The target is a DUF3848 domain-containing protein from Eubacteriales, possibly one domain of a longer chain. Its binding site combines helices bearing hydrophobic and polar side chains with loops rich in acidic residues.

Target sequence: MTKNEILNHKVWQKMQAELDSFISEFKTKPPGELIESAYELIYKQDILQSFDFDVDGNYPLTDEQAKALLSMKNPLDYLYQEWLDYDDSVLDTLRQSNDFAIDKQIERLKTRAEKEREVR

The binder is a nanobody (VHH), starting from: EVQLVESGGGLVQPGRSLTLSCAASGFDAYDYFTGWYRQAPGKQRELVAAIRSRSTGYADSVKGRFTISRDNAKNSIYLQMNSLRPEDTALYYCARVTHSRSGELDVVWGQGTQVTVSS

Numbering runs sequentially along each chain and follows no antibody scheme. All structures and effects on binding described here are computed predictions, not laboratory measurements.

## Variant 1: A29V and Y32Q

With A29V and Y32Q, the complex is predicted to be tighter than with the starting design. In CDR1, Tyr32 rests against the target's Asp88, whereas glutamine only grazes Asp88 and Tyr43. Position 29 has no steady contact either way. Elsewhere, binder Arg54 gains packing against target Gln49, but the contacts do not clearly explain the improvement. Both changes enter the baseline, the best design so far.

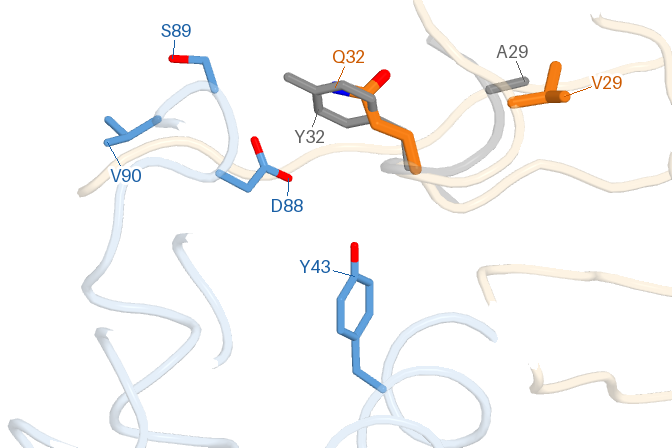
Y32Q and A29V near target Tyr43, Asp88, Ser89 and Val90, with old side chains gray, new ones orange and target residues blue. Only one of the repeated predictions is pictured each time, with dashes for its possible hydrogen bonds; a bond that most other predictions lack is treated as absent in the text.

## Variant 2: V97L and G103I

For V97L with G103I, both in CDR3, the predicted verdict is an impaired binder. Leu97 meets the target's Ile35 and Tyr39 as valine does, while Ile103 loses glycine's faint touch on target Leu84. Binder His99 also loses a hydrogen bond to target Asp88. Added bulk may shift the loop, though either change could be responsible. Neither is kept.

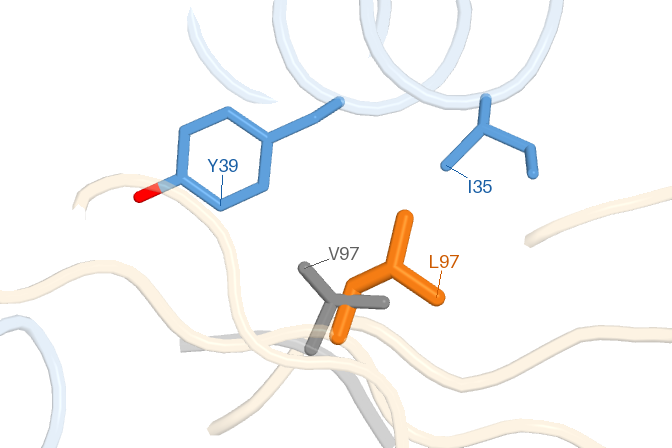
V97L beside target Ile35 and Tyr39.

## Variant 3: R52H and T56S

R52H with T56S is expected to be detrimental to binding. In CDR2, Arg52 forms a salt bridge with the target's Asp46. Histidine, shorter and mostly neutral, offers a hydrogen bond instead, while still contacting target Ile42 and Tyr43. Ser56 preserves the backbone hydrogen bond to target Gln45, so the lost charge pair is the likelier cause. The baseline stands.

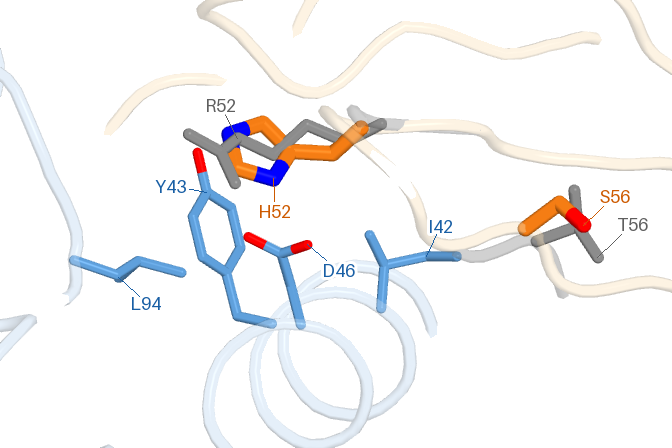
R52H and T56S with target Ile42, Tyr43, Asp46 and Leu94.

## Variant 4: L105I

With L105I, the binder is predicted to grip the target far less well. Leu105 in CDR3 lies across the target's Ile35, Glu36 and Tyr39, and isoleucine loses the Ile35 contact. The two side chains are the same size, which suggests that shape matters: branching next to the backbone may fit this helix face poorly. The change is dropped.

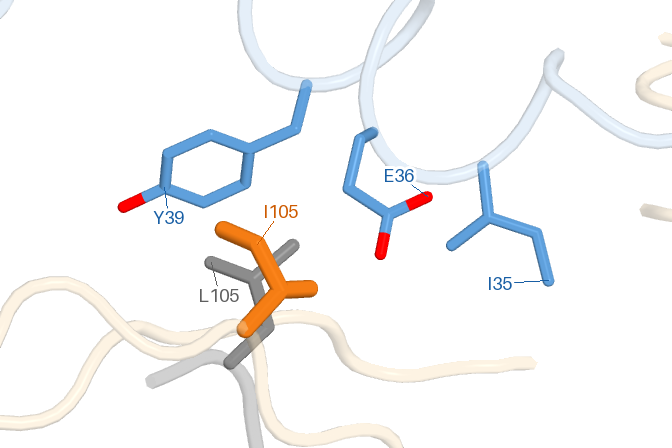
L105I against target Ile35, Glu36 and Tyr39.

## Variant 5: L105G

As for L105G, the binder ends up with much weaker predicted binding. The variant cannot be placed reliably on the target, so its contacts are unknown. Glycine has no side chain to cover the target's Ile35, Glu36 and Tyr39, and it may also loosen CDR3. The baseline is unchanged.

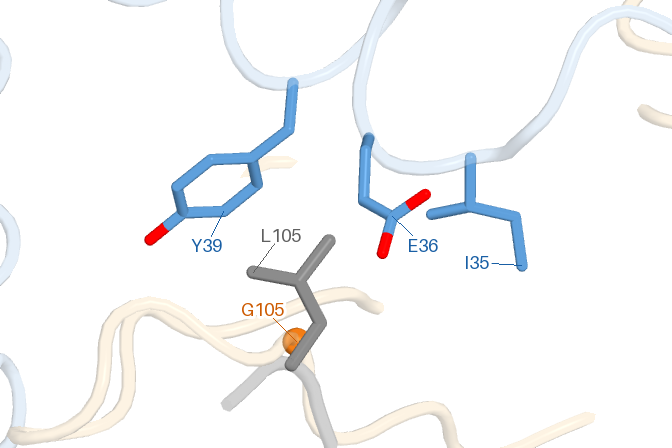
L105G laid onto the baseline pose, with target Ile35, Glu36 and Tyr39.

## Variant 6: S102N and L105Y

Given S102N and L105Y, affinity is expected to increase. Tyr105 covers the target's Ile35, Glu36 and Tyr39 as leucine does, plausibly more fully with its broad ring. Asn102, also in CDR3, has no steady contact, where serine brushes target Leu84. Along the loop, binder Arg101 gains a backbone hydrogen bond to target Asp87, while binder His99 loses its hydrogen bonds to target Tyr39 and Trp83. Credit belongs to the pair, and both join the baseline.

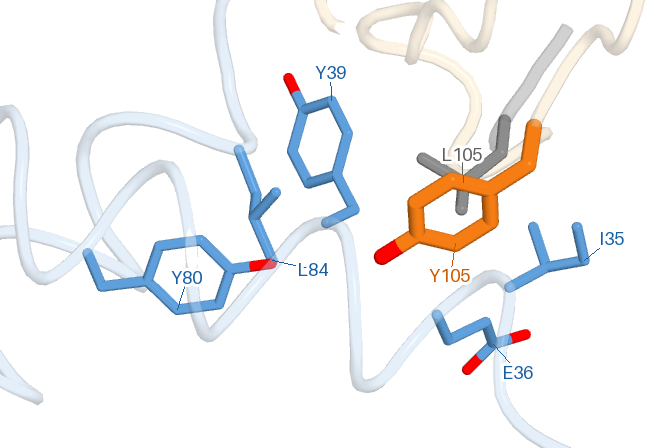
L105Y among target Ile35, Glu36, Tyr39, Tyr80 and Leu84.

## Variant 7: F33S

The complex bearing F33S is predicted to be far looser than the baseline. Phe33 in CDR1 sits against the target's Ala38, Tyr39 and Ile42, a hydrophobic patch spanning adjacent helical turns. No dependable binding geometry emerges with serine, which is presumably too small and polar to cover that surface. Phenylalanine stays.

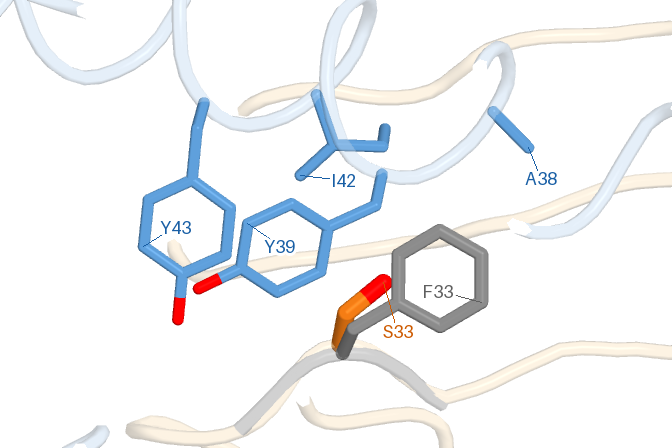
F33S overlaid on the baseline pose, with target Ala38, Tyr39, Ile42 and Tyr43.

## Variant 8: R52F and Y105R

For R52F with Y105R, the computed verdict is a severely impaired binder. Its placement is uncertain, so only the old contacts offer guidance. Phe52 cannot form the salt bridge to target Asp46, and Arg105 puts a flexible, charged chain where a ring covers target Ile35 and Tyr39. Either could be costly, and both are discarded.

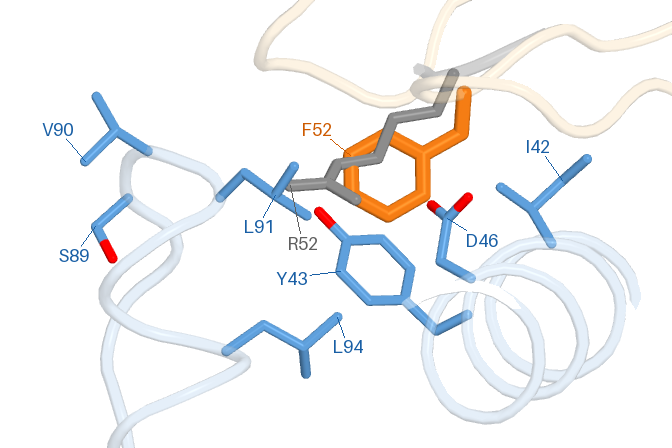
R52F laid onto the baseline pose, with target residues including Ile42, Tyr43 and Asp46.

## Variant 9: R54L

R54L is expected to be neutral for binding. Arg54 in CDR2 lies against the target's Gln49, hydrogen-bonds to its backbone and forms a salt bridge with target Asp52. Leucine merely skims the target's Asp46 and Gln49. The arginine's interactions apparently add little, perhaps because water competes for them. With no gain, the baseline keeps Arg54.

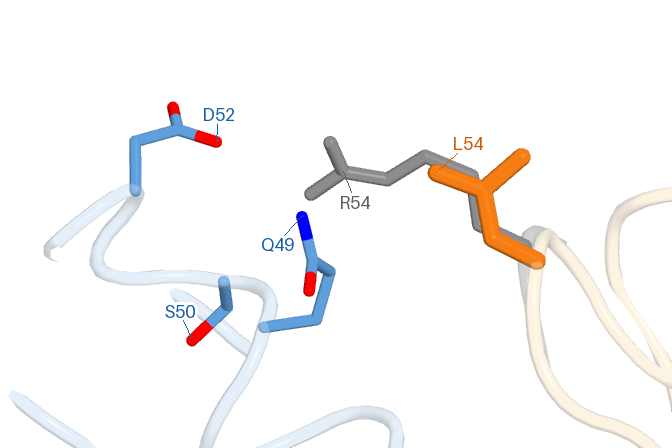
R54L near target Gln49, Ser50 and Asp52.

## Variant 10: H99P and Y105G

With H99P and Y105G, the modelled grip is far weaker. In the baseline, His99 in CDR3 nestles against the target's Tyr39 and Leu84 and bonds through its backbone to target Asp88. Proline lacks an amide hydrogen and constrains the loop, while Gly105 removes the ring covering the target helix. Without a trustworthy pose these remain inferences, and the two effects cannot be separated. Neither change is kept.

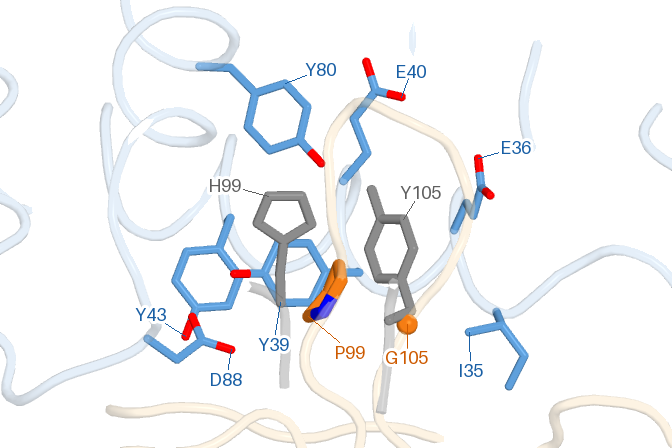
H99P and Y105G overlaid on the baseline pose, with target residues including Ile35, Glu36, Tyr39 and Asp88.

## Variant 11: S55T and R101Y

As for S55T with R101Y, predicted binding ends up worse. In CDR2, Thr55 retains serine's hydrogen bonds to the target's Asp46 and Gln49 side chains but loses the one to the Asp46 backbone. Neighbouring Thr56 loses its bond to target Gln45, so the extra methyl may crowd this turn. In CDR3, Tyr101 keeps the backbone bond to target Asp87 but no longer packs against it. Either change may contribute, and the baseline stands.

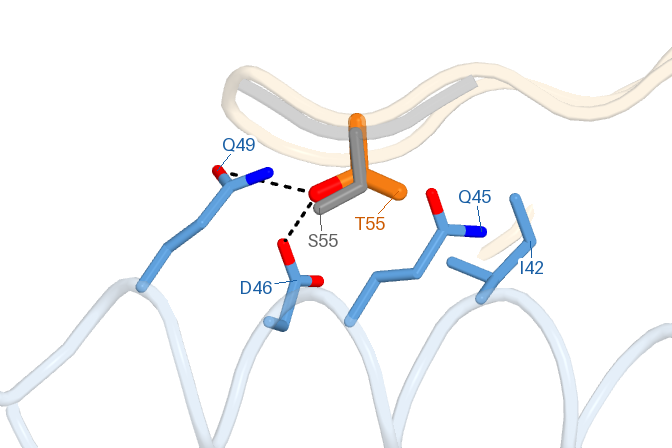
S55T beside target Ile42, Gln45, Asp46 and Gln49.

## Variant 12: T98F

Given T98F, affinity is expected to stay about the same. Both side chains at this CDR3 position rest on the target's Asp88. Binder His99 and Arg101 lose their backbone hydrogen bonds to target Asp88 and Asp87, while His99 gains a bond to the backbone of target Leu84. This polar network seems able to rearrange at little cost. Thr98 stays.

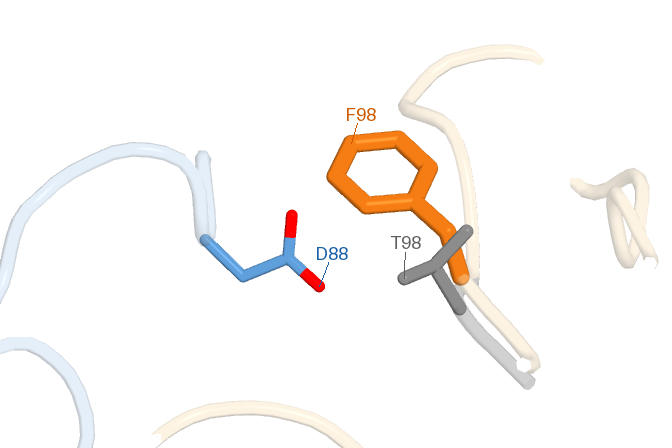
T98F next to target Asp88.

## Variant 13: D31F and S55L

The complex bearing D31F and S55L is predicted to be much looser. Asp31 in CDR1 only brushes the target's Tyr43 and Leu91, whereas Ser55 hydrogen-bonds to the target's Asp46 and Gln49. Leucine adds bulk and removes the hydroxyl, making it the more plausible culprit, but the changes are paired and the pose is unreliable. Both are dropped.

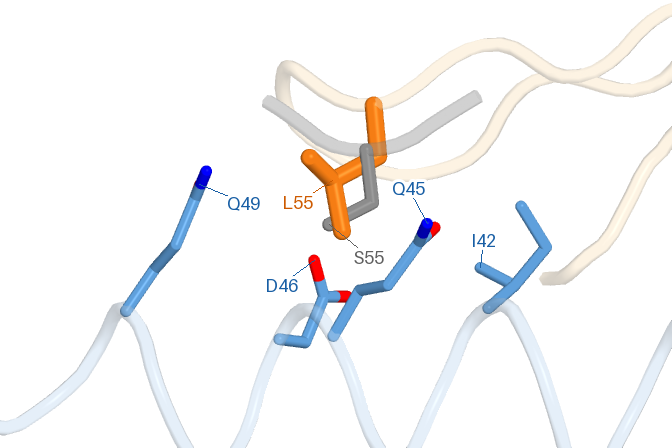
S55L with target Ile42, Gln45, Asp46 and Gln49.

## Variant 14: G57L and H99P

For G57L with H99P, the predicted verdict is a greatly impaired binder. Gly57 in CDR2 scarcely reaches the target's Leu41 and Ile42, while leucine contacts target Phe26, Ala38 and Leu41. Pro99 still meets target Tyr39 and Leu84 but loses the backbone bonds to Asp88. Binder Ala50 and Ser55 also lose contacts with the target helix. Whatever the new packing contributes appears to be outweighed, and the baseline is unchanged.

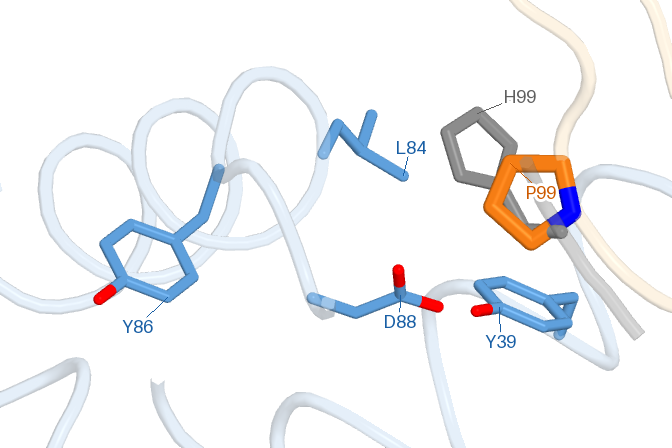
H99P among target Tyr39, Leu84, Tyr86 and Asp88.

## Variant 15: I51F and H99M

I51F with H99M is expected to be strongly detrimental to binding. Ile51 hardly contacts target Ile42, so phenylalanine might act by distorting its own loop, CDR2. Met99 replaces the polar ring lying against target Tyr39 and Leu84 with a flexible chain. No credible pose is available to help distinguish these explanations, and neither change is kept.

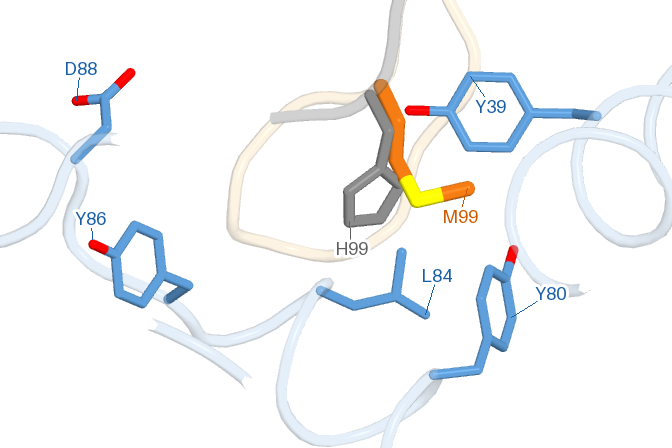
H99M with target Tyr39, Tyr80, Leu84, Tyr86 and Asp88.

## Variant 16: G57L

With G57L alone, the binder is predicted to grip the target better. Leucine settles against the target's Phe26, Ala38, Leu41 and Ile42, probably burying hydrophobic surface that glycine leaves open. Binder Trp109 gains contact with target Glu33, while binder Ser55 loses its packing on target Ile42. The change is kept. Variant 14 differs from this one only by H99P, so its large loss can now be assigned to the proline.

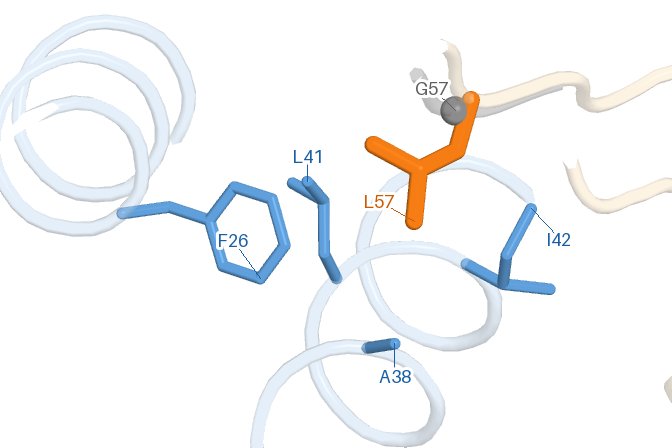
G57L against target Phe26, Ala38, Leu41 and Ile42.

## What this target wants from a binder

The best design is variant 16, carrying A29V, Y32Q, G57L, S102N and L105Y. Its predicted binding is far better than that of the starting design, and its interface is modelled with confidence.

Final sequence: EVQLVESGGGLVQPGRSLTLSCAASGFDVYDQFTGWYRQAPGKQRELVAAIRSRSTLYADSVKGRFTISRDNAKNSIYLQMNSLRPEDTALYYCARVTHSRNGEYDVVWGQGTQVTVSS

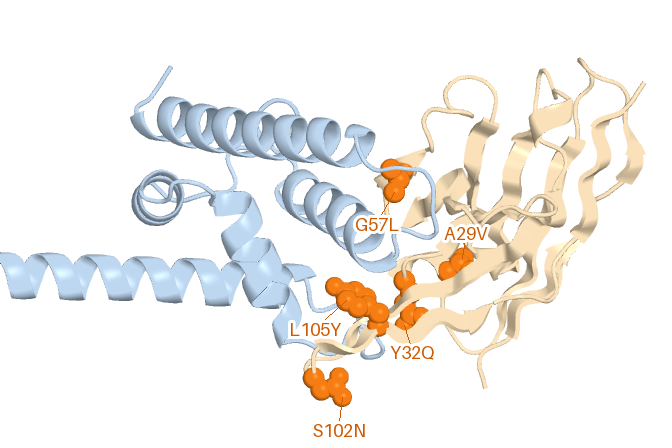
The whole final complex, with the target pale blue, the binder pale orange and side chains that differ from the start as orange spheres.

The predictions favor broad hydrophobic coverage of the target helix from Ile35 to Ile42. The binder supplies it with an aromatic ring at 33, leucine at 57 and tyrosine at 105, where leucine also serves. Val97 and Ala50 add smaller contacts.

Further along that helix, the target's Asp46 appears best matched by a positive arginine at binder position 52 and a small, hydrogen-bonding serine at 55. Histidine remains the favored residue at binder position 99, against target Tyr39 and Leu84. Its backbone bonds to target Asp88 are lost harmlessly with T98F, so proline's cost may lie more in loop shape. Binder positions 54 and 98 each tolerate the hydrophobic replacement tried, without benefit.

The predictions argue against serine at binder position 33, glycine or isoleucine at 105, and proline at 99. Less certainly, because the evidence comes from paired changes, they also disfavor removing the charge at 52, enlarging 55 or placing a charge at 105.